Substitutions in a nanobody designed against UPF0225 protein ACH61_02400

Target, UPF0225 protein ACH61_02400: MHTRAPPRSAGRSRSACHTERMHPADSCPCGSRRHYADCCRPAHLGEEPSPTAERLMRSRFSANVLGSAPYLLASWHPSTRPSRIDLDDDVRWRRLQIVDTVGGGEGDEEGLVEFRASYHSPAGAGLVHERSRFVRETGRWLYLDGEMLGDGS

Starting nanobody (both chains numbered sequentially): QVQLQESGGGLVQAGGSLRLSCAASGGTRRLYVMGWFRQAPGKEREFVAASNRFMHETYYADSVRGRFTISRDNAKNTVYLEMNSLKPEDTAVYYCAAGRNSNFVDFTGSGGDFWGQGTQVTVSS

Co-folded model of the target and the binder:
């Protein structure tokens, strides 16, 4: 049994519950080498806020892999987020590499995370290299915005 | 310096279709978002649609959602706007804009860091 109203887990009419497409014992898409159940899933289900900016960034990458626009919006600061996101189903994310962090720890109120994320699309392989800003409000880390890095800064 | 060049505007009857293109050149590696705004005579410029490079996310004004489709060719640094089911109220000068970060509120409010010169779209009844 897996699909009764909120509870538990497995094959039904619920659109948009993307965490059900990932087995909890699978490796987390964020590349941490932890199981999804012990890495990004608690954040995706709203059970535990991400404790650091890096962990939030990893959870947002995993949400992109899983196609969860609702999580991407919920974890985005209202002052900068769009009202709605349409994700491109043709993009397949491959790997996340955290390059650097400044602040963003459990005791901080702001943080920067620099990362590289590789992907494939019908147009070929691609790479995103971004420096993202995060802020903590009422105990929750939120994505504020990001800037694309060109050639090493 | 980044330059944006629009093409594809013209005159079309209501219910018709047009495809706009915007090619970016000069320093384009740091462009995060590209998109379209429009300004009808006597009205303020308004946001139409945008595509960002990260996650390939797209955004639409409510007035065009379902009728317009934005797409992007990152290899050519070009964004396209497919406009279908055109109405007389879609008549405007359409401007391409581009920005360096993901702050959507800044983009839709203040516009992009870079702008094209605009292309006229006229929809006759």
């Amino acid at each position: 049994m897996h699909t009764r109203a909120p509870p538990r887990s497995a094959g039904r009419s619920r659109s948009a519950c993307h965490t059900e497409r990932m087995h909890p014992a699978d490796s987390c898409p964020c590349g941490s080498r932890r199981h999804y159940a012990d890495c990004c899933r608690p954040a995706h289900l709203g059970e535990e806020p991400s404790p650091t900016a890096e962990r939030l960034m990893r959870s947002r990458f995993s949400a992109n892999v899983l196609g969860s626009a609702p999580y991407l919006l919920a974890s985005w600061h209202p002052s900068t987020r769009p009202s709605r996101i349409d994700l491109d189903d043709d993009v397949r994310w491959r790997r996340l590499q955290i390059v650097d962090t400044v602040g963003g720890g459990e005791g901080d109120e702001e943080g920067l995370v620099e990362f590289r994320a590789s992907y494939h699309s019908p147009a070929g392989a691609g790479l995103v290299h971004e420096r993202s800003r995060f802020v903590r409000e009422t105990g929750r880390w939120l994505y504020l915005d990001g800037e694309m890095l060109g050639d090493g800064s | 310096q980044v330059q944006l060049q629009e093409s594809g505007g013209g005159l079309v009857q209501a219910g018709g279709s047009l495809r706009l293109s915007c090619a970016a050149s000069g320093g384009t590696r740091r462009l995060y978002v590209m998109g379209w705004f429009r300004q009808a005579p006597g009205k303020e410029r308004e946001f139409v649609a945008a595509s960002n490079r990260f996650m390939h996310e797209t955004y639409y004004a409510d007035s065009v959602r379902g009728r317009f489709t934005i797409s992007r060719d990152n290899a050519k640094n070009t964004v396209y706007l497919e406009m279908n089911s055109l109405k007389p109220e879609d008549t405007a000068v359409y401007y391409c804009a581009a920005g360096r970060n993901s702050n959507f509120v800044d983009f839709t409010g203040s516009g992009g860091d870079f702008w094209g010169q605009g292309t006229q779209v006229t929809v006759s009844s």

All structures and effects on binding were computed, and none has been tested by experiment.

The binder's CDR1 substitutions R29→N and Y32→N were together expected to leave binding about as it was. N29 still lay against target G150. N32 kept contact with target M148 but lost the tyrosine's hydrogen bond to E130, for which new hydrogen bonds elsewhere may have compensated. The starting design remained the parent.

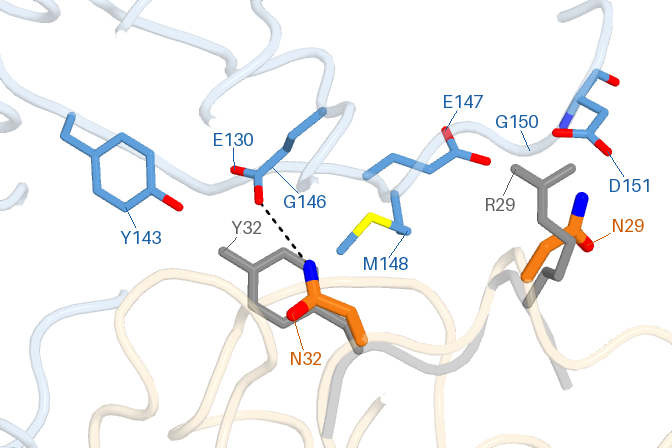
Y32→N and R29→N near target E130, M148 and G150, with old side chains in gray, new ones in orange and target residues in blue. Here and below, any dashes link polar atoms that lie close in one sampled model; the text goes by what most predictions agree on, which may be fewer bonds.

With N101→R and V105→I in CDR3, the complex was predicted to be more stable. N101 had only grazed the target, whereas R101 formed salt bridges with its D145 and E147, despite the nearby positive R133. I105 kept contact with target T80. Charge pairing was a plausible cause, although the pose also shifted and neither substitution was tried alone. This mutant became the parent.

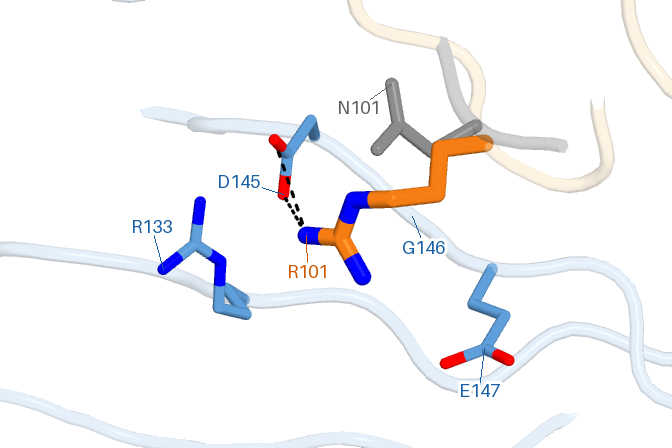
N101→R beside target R133, D145 and E147.

Where F54→S and T58→K were made in CDR2, modelled affinity climbed. S54 traded packing on target Y119, V128 and M148 for a hydrogen bond to E130. Position 58, without a stable contact in the parent, gained a backbone hydrogen bond with target D86 and a salt bridge with D88. Binder Y32 also gained a hydrogen bond to target Y143. Both substitutions were carried forward.

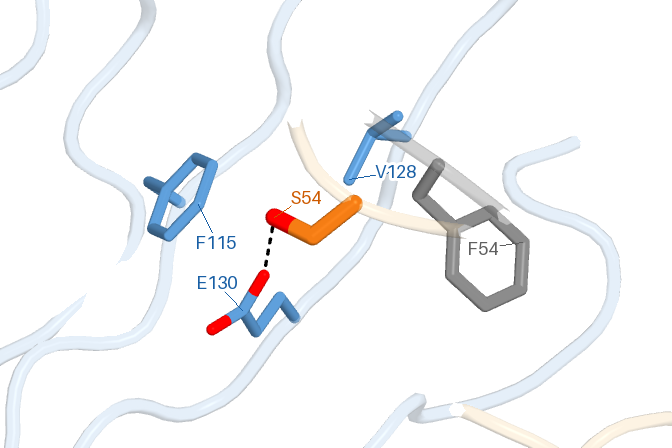
F54→S near target F115, V128 and E130, with the old binder superimposed on the new pose.

When Y32→K and S54→R were introduced, predicted binding went down. K32 lost the hydrogen bonds to target E130 and Y143. R54 formed a salt bridge with E130 but also approached the target's like-charged R60. Either change could have been responsible, and neither was kept.

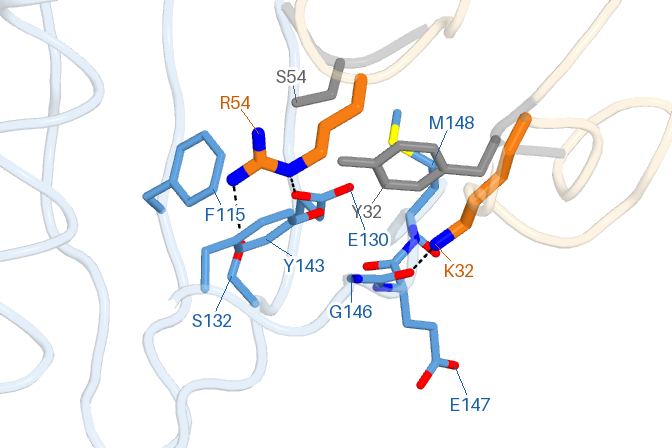
S54→R and Y32→K among target E130, S132, Y143 and M148.

Y32→L combined with H56→E in CDR2 was expected to weaken binding greatly. In the parent, H56 rested against target V91, W93 and Y119 and hydrogen-bonded to Y119. The mutant could not be placed reliably on the target, so its contacts were unknown, and it was discarded.

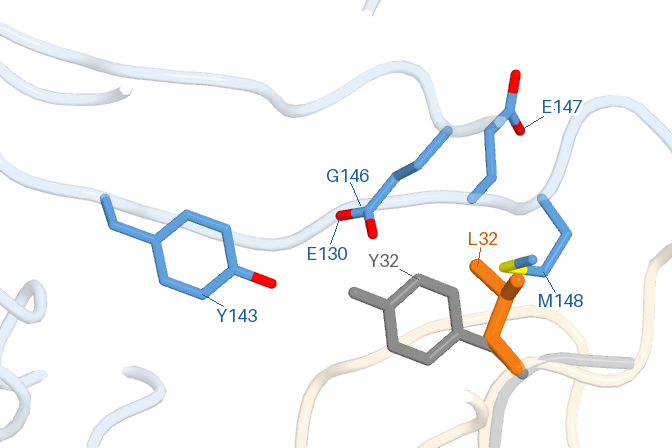
Y32→L near target E130, Y143 and M148, with the mutant superimposed on the parent's pose.

With Y32→L alone, the modelled complex was less stable. Leucine still touched target E147 and M148 but could not hydrogen-bond to E130 or Y143, which probably mattered in this parent. The milder loss suggested that H56→E had added to the preceding decline, perhaps by putting a negative charge on a hydrophobic patch near target D88. The parent was retained.

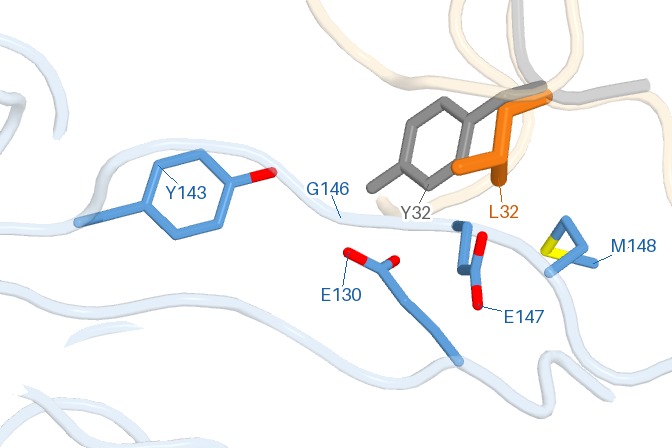
Y32→L beside target E130, Y143, E147 and M148.

Where L31→Y and Y32→F were made in CDR1, computed affinity slipped. F32 preserved the ring's packing from target E130 to M148 but lacked the hydroxyl that had bonded to E130 and Y143. This again pointed to the polar contacts, although Y31, which found no lasting partner, may have contributed. The mutant was dropped.

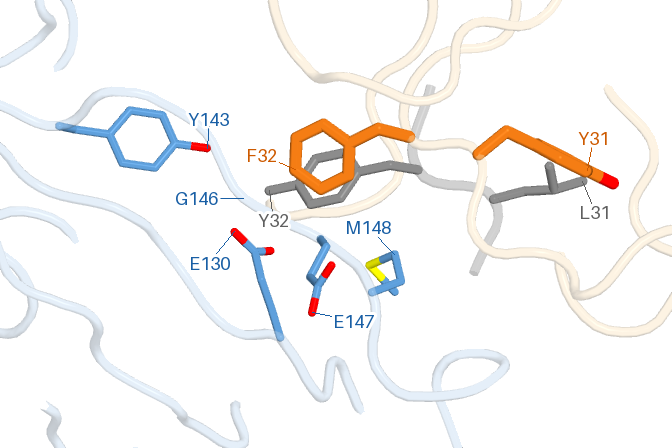
Y32→F and L31→Y near target E130, Y143 and M148.

When R29→Y and H56→Y were introduced, predicted binding fell sharply. Y29 lost the arginine's salt bridge with target D151, and binder N74 lost a hydrogen bond to target Y119. Y56 kept the histidine's contacts and added target D89. These changes did not readily explain so large a decline, and the parent stood.

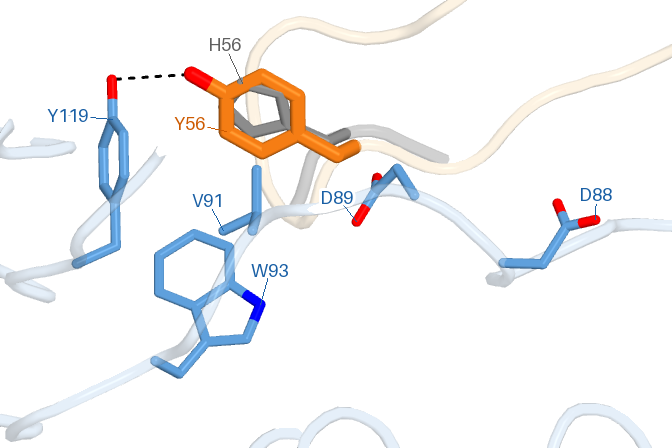
H56→Y among target D88, D89, V91, W93 and Y119.

E57→Y in CDR2 was expected to improve binding. The glutamate had lain against target W76 and I85, a nonpolar setting for a charge. Tyrosine kept those contacts, reached L87 and the helical residues N64 and L72, and hydrogen-bonded to N64. An aromatic ring with a polar tip appeared to suit this pocket, and the mutant became the parent.

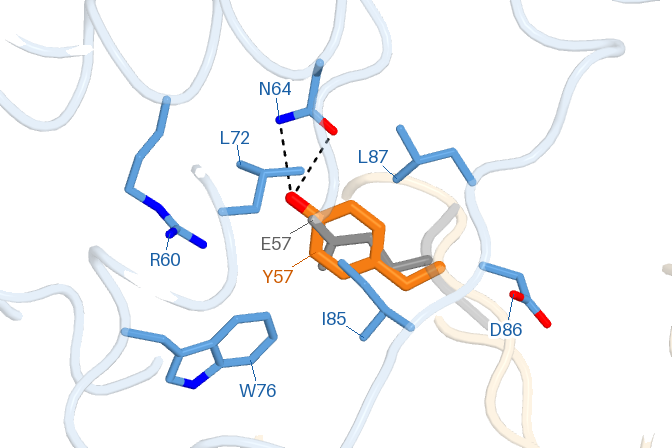
E57→Y among target N64, L72, W76, I85 and L87.

With Y59→H in CDR2 and F104→L in CDR3, the complex was predicted to be less stable. H59 gave up packing on target P82 and I85 for contact with R84, including a hydrogen bond to its backbone. L104 stayed on P82. The smaller side chains may have covered this loop less well, and neither was kept.

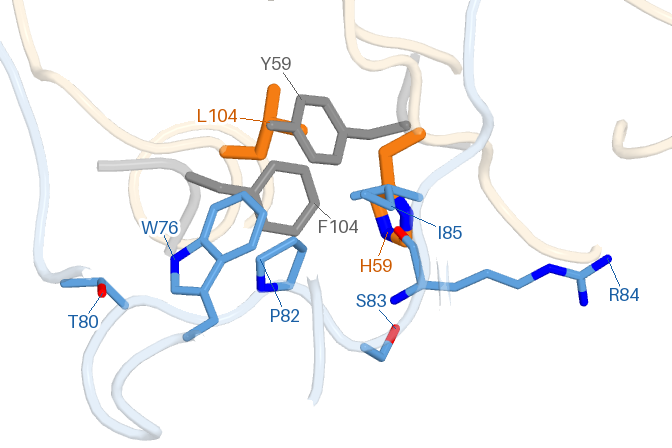
Y59→H and F104→L along target P82, R84 and I85.

Where I105→R was made, modelled affinity was essentially preserved. Arginine kept the contact with target T80 and added a hydrogen bond to the backbone of P78, with no evident benefit. The parent was unchanged.

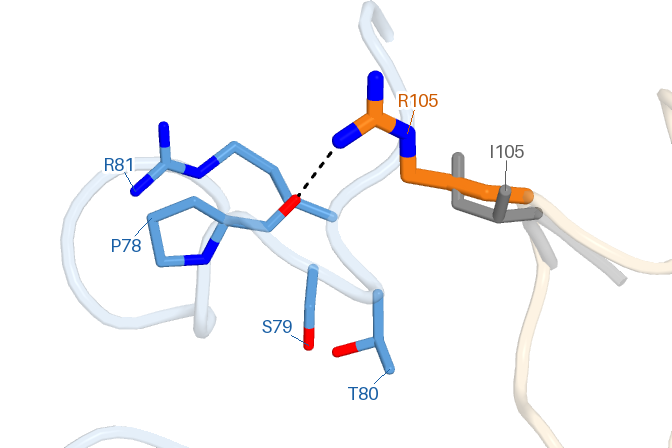
I105→R beside target P78 and T80.

When L31→Y and Y32→Q were introduced, predicted binding stayed about level. Y31, like the leucine, only brushed target M148. Q32 packed less extensively than tyrosine but kept the hydrogen bond to target E130. In this parent Y32 no longer bonded to target Y143, which may have made it easier to replace. The mutant was not adopted.

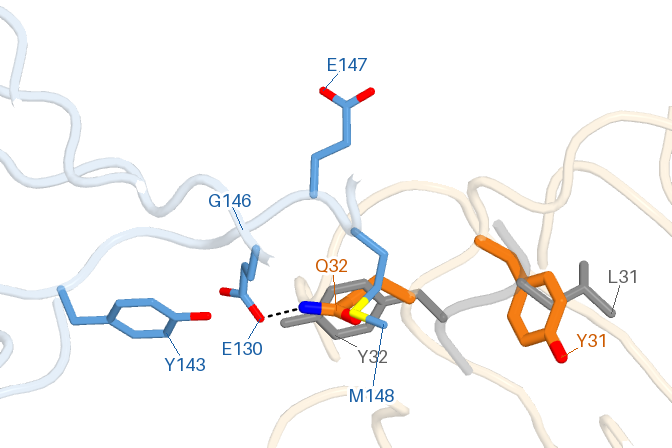
Y32→Q and L31→Y near target E130 and M148.

Y32→G with N103→I in CDR3 was expected to leave binding roughly unchanged. G32 lost the hydrogen bond to target E130 and nearly all packing. I103 added target D145 to its contact with T80, and binder R101 gained a salt bridge with D145. These gains may have offset the loss, or position 32 may have contributed little here. The parent was retained.

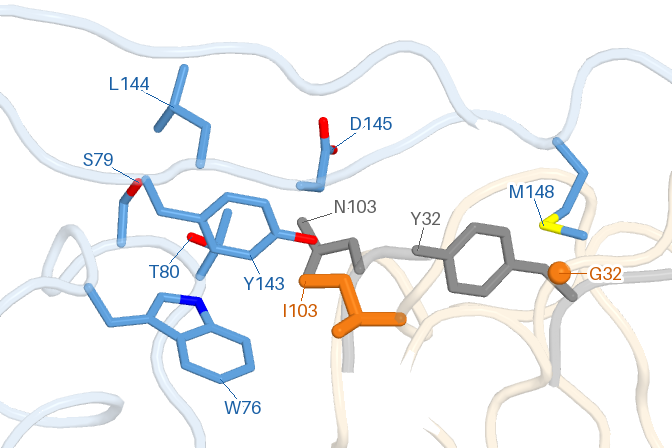
Y32→G and N103→I with target T80, D145 and M148.

With R53→W and K58→T in CDR2, the modelled complex was less stable. W53 largely lost the arginine's packing on target M148. T58 kept the backbone hydrogen bond with target D86 but no longer reached D88. Removing a long, positive side chain beside these aspartates may have been costly, though its effect was not isolated. The mutant was discarded.

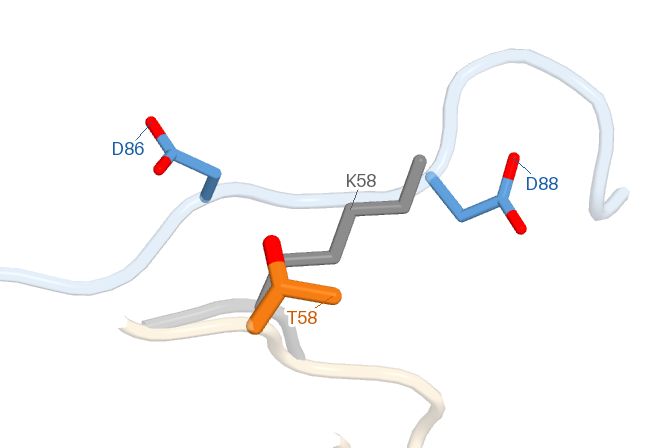
K58→T beside target D86 and D88.

Where Y32→R and I105→D were made, computed affinity held about steady. R32 touched only target M148, and D105 left T80 to skim R81, P82 and S83. A new salt bridge between binder D62 and target R84 may have compensated, but both positions appeared tolerant. The parent stayed in place.

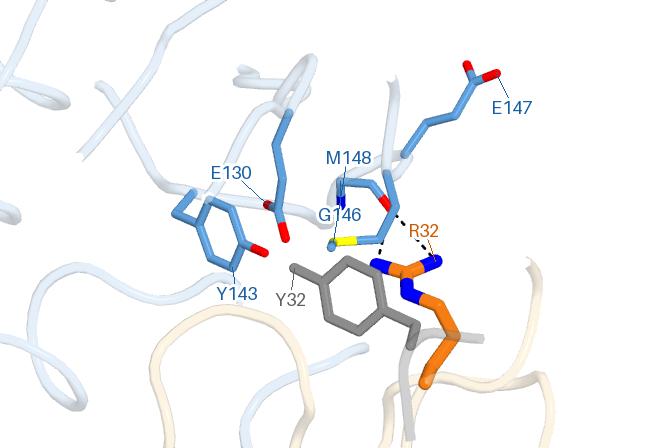
Y32→R near target E130, E147 and M148.

When Y32→N was paired with M55→G in CDR2, predicted binding went up. N32 kept the hydrogen bond to target E130 and contact with M148. G55 gave up packing on target N64 and W93, but binder S54 now lay against W93 and Y119, and binder H56 reached N64, each giving up a hydrogen bond. Removing the methionine may have let CDR2 settle differently, although neither substitution was tried alone. This mutant became the parent.

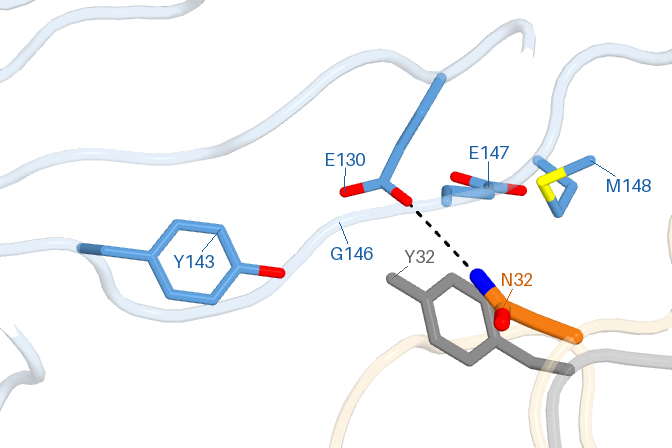
Y32→N near target E130 and M148.

S102→Y in CDR3 was expected to weaken binding severely. Tyrosine kept the backbone pairing with target G146 and packed on W76 and Y143, but lost the serine's hydrogen bond to Y143. The site seemed to need a small polar residue, and the substitution was rejected.

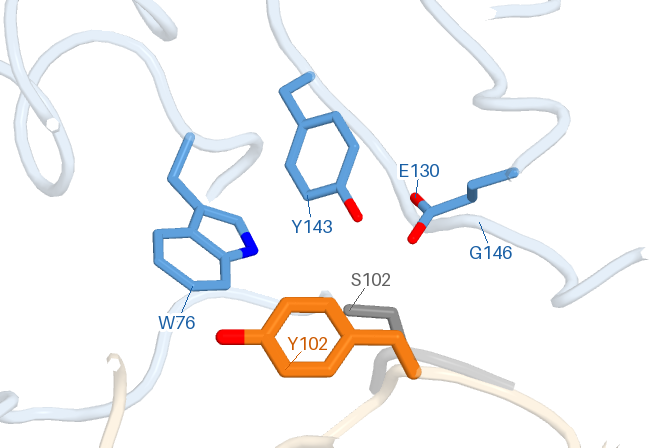
S102→Y among target W76, Y143 and G146.

The best design carried Y32→N, F54→S, M55→G, E57→Y, T58→K, N101→R and V105→I. It was predicted to bind far better than the starting nanobody, with a confidently modelled interface.

Its sequence was: QVQLQESGGGLVQAGGSLRLSCAASGGTRRLNVMGWFRQAPGKEREFVAASNRSGHYKYYADSVRGRFTISRDNAKNTVYLEMNSLKPEDTAVYYCAAGRRSNFIDFTGSGGDFWGQGTQVTVSS

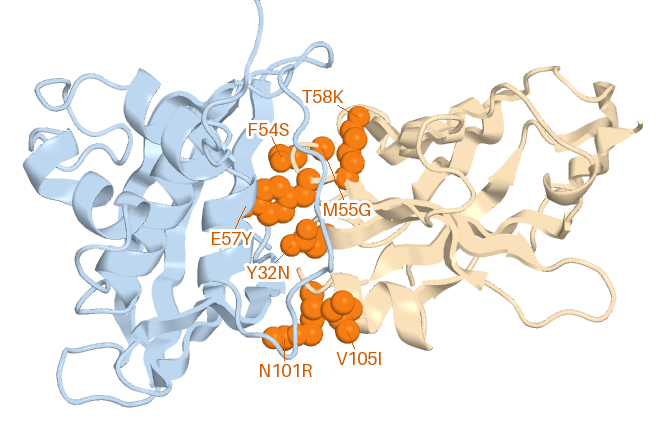
The final complex, with the target in pale blue, the binder in pale orange and side chains that differ from the start as orange spheres.

The predictions favored an interface carried mainly by CDR2 and CDR3. In CDR2, tyrosine at binder position 57 filled the pocket of target N64, L72, W76, I85 and L87, the only gain traced to a single substitution. The models also favored H56 against target V91 and W93, small residues at 54 and 55, and the retention of R53 on target M148 and of aromatic Y59 and F104. Positive side chains suited the target's acidic patches: binder K58 by D88, framework R65 by D86, and R101 by D145 and E147. Position 102 was best left as serine, hydrogen-bonded to target Y143 and G146.

Position 105 accepted varied side chains. Position 32 depended on context, with a polar residue able to reach target E130 the safest predicted choice. The models argued most clearly against a bulky ring at 102 and leucine at 32. On the weaker evidence of paired substitutions, they also disfavored glutamate or tyrosine at 56 and arginine at 54.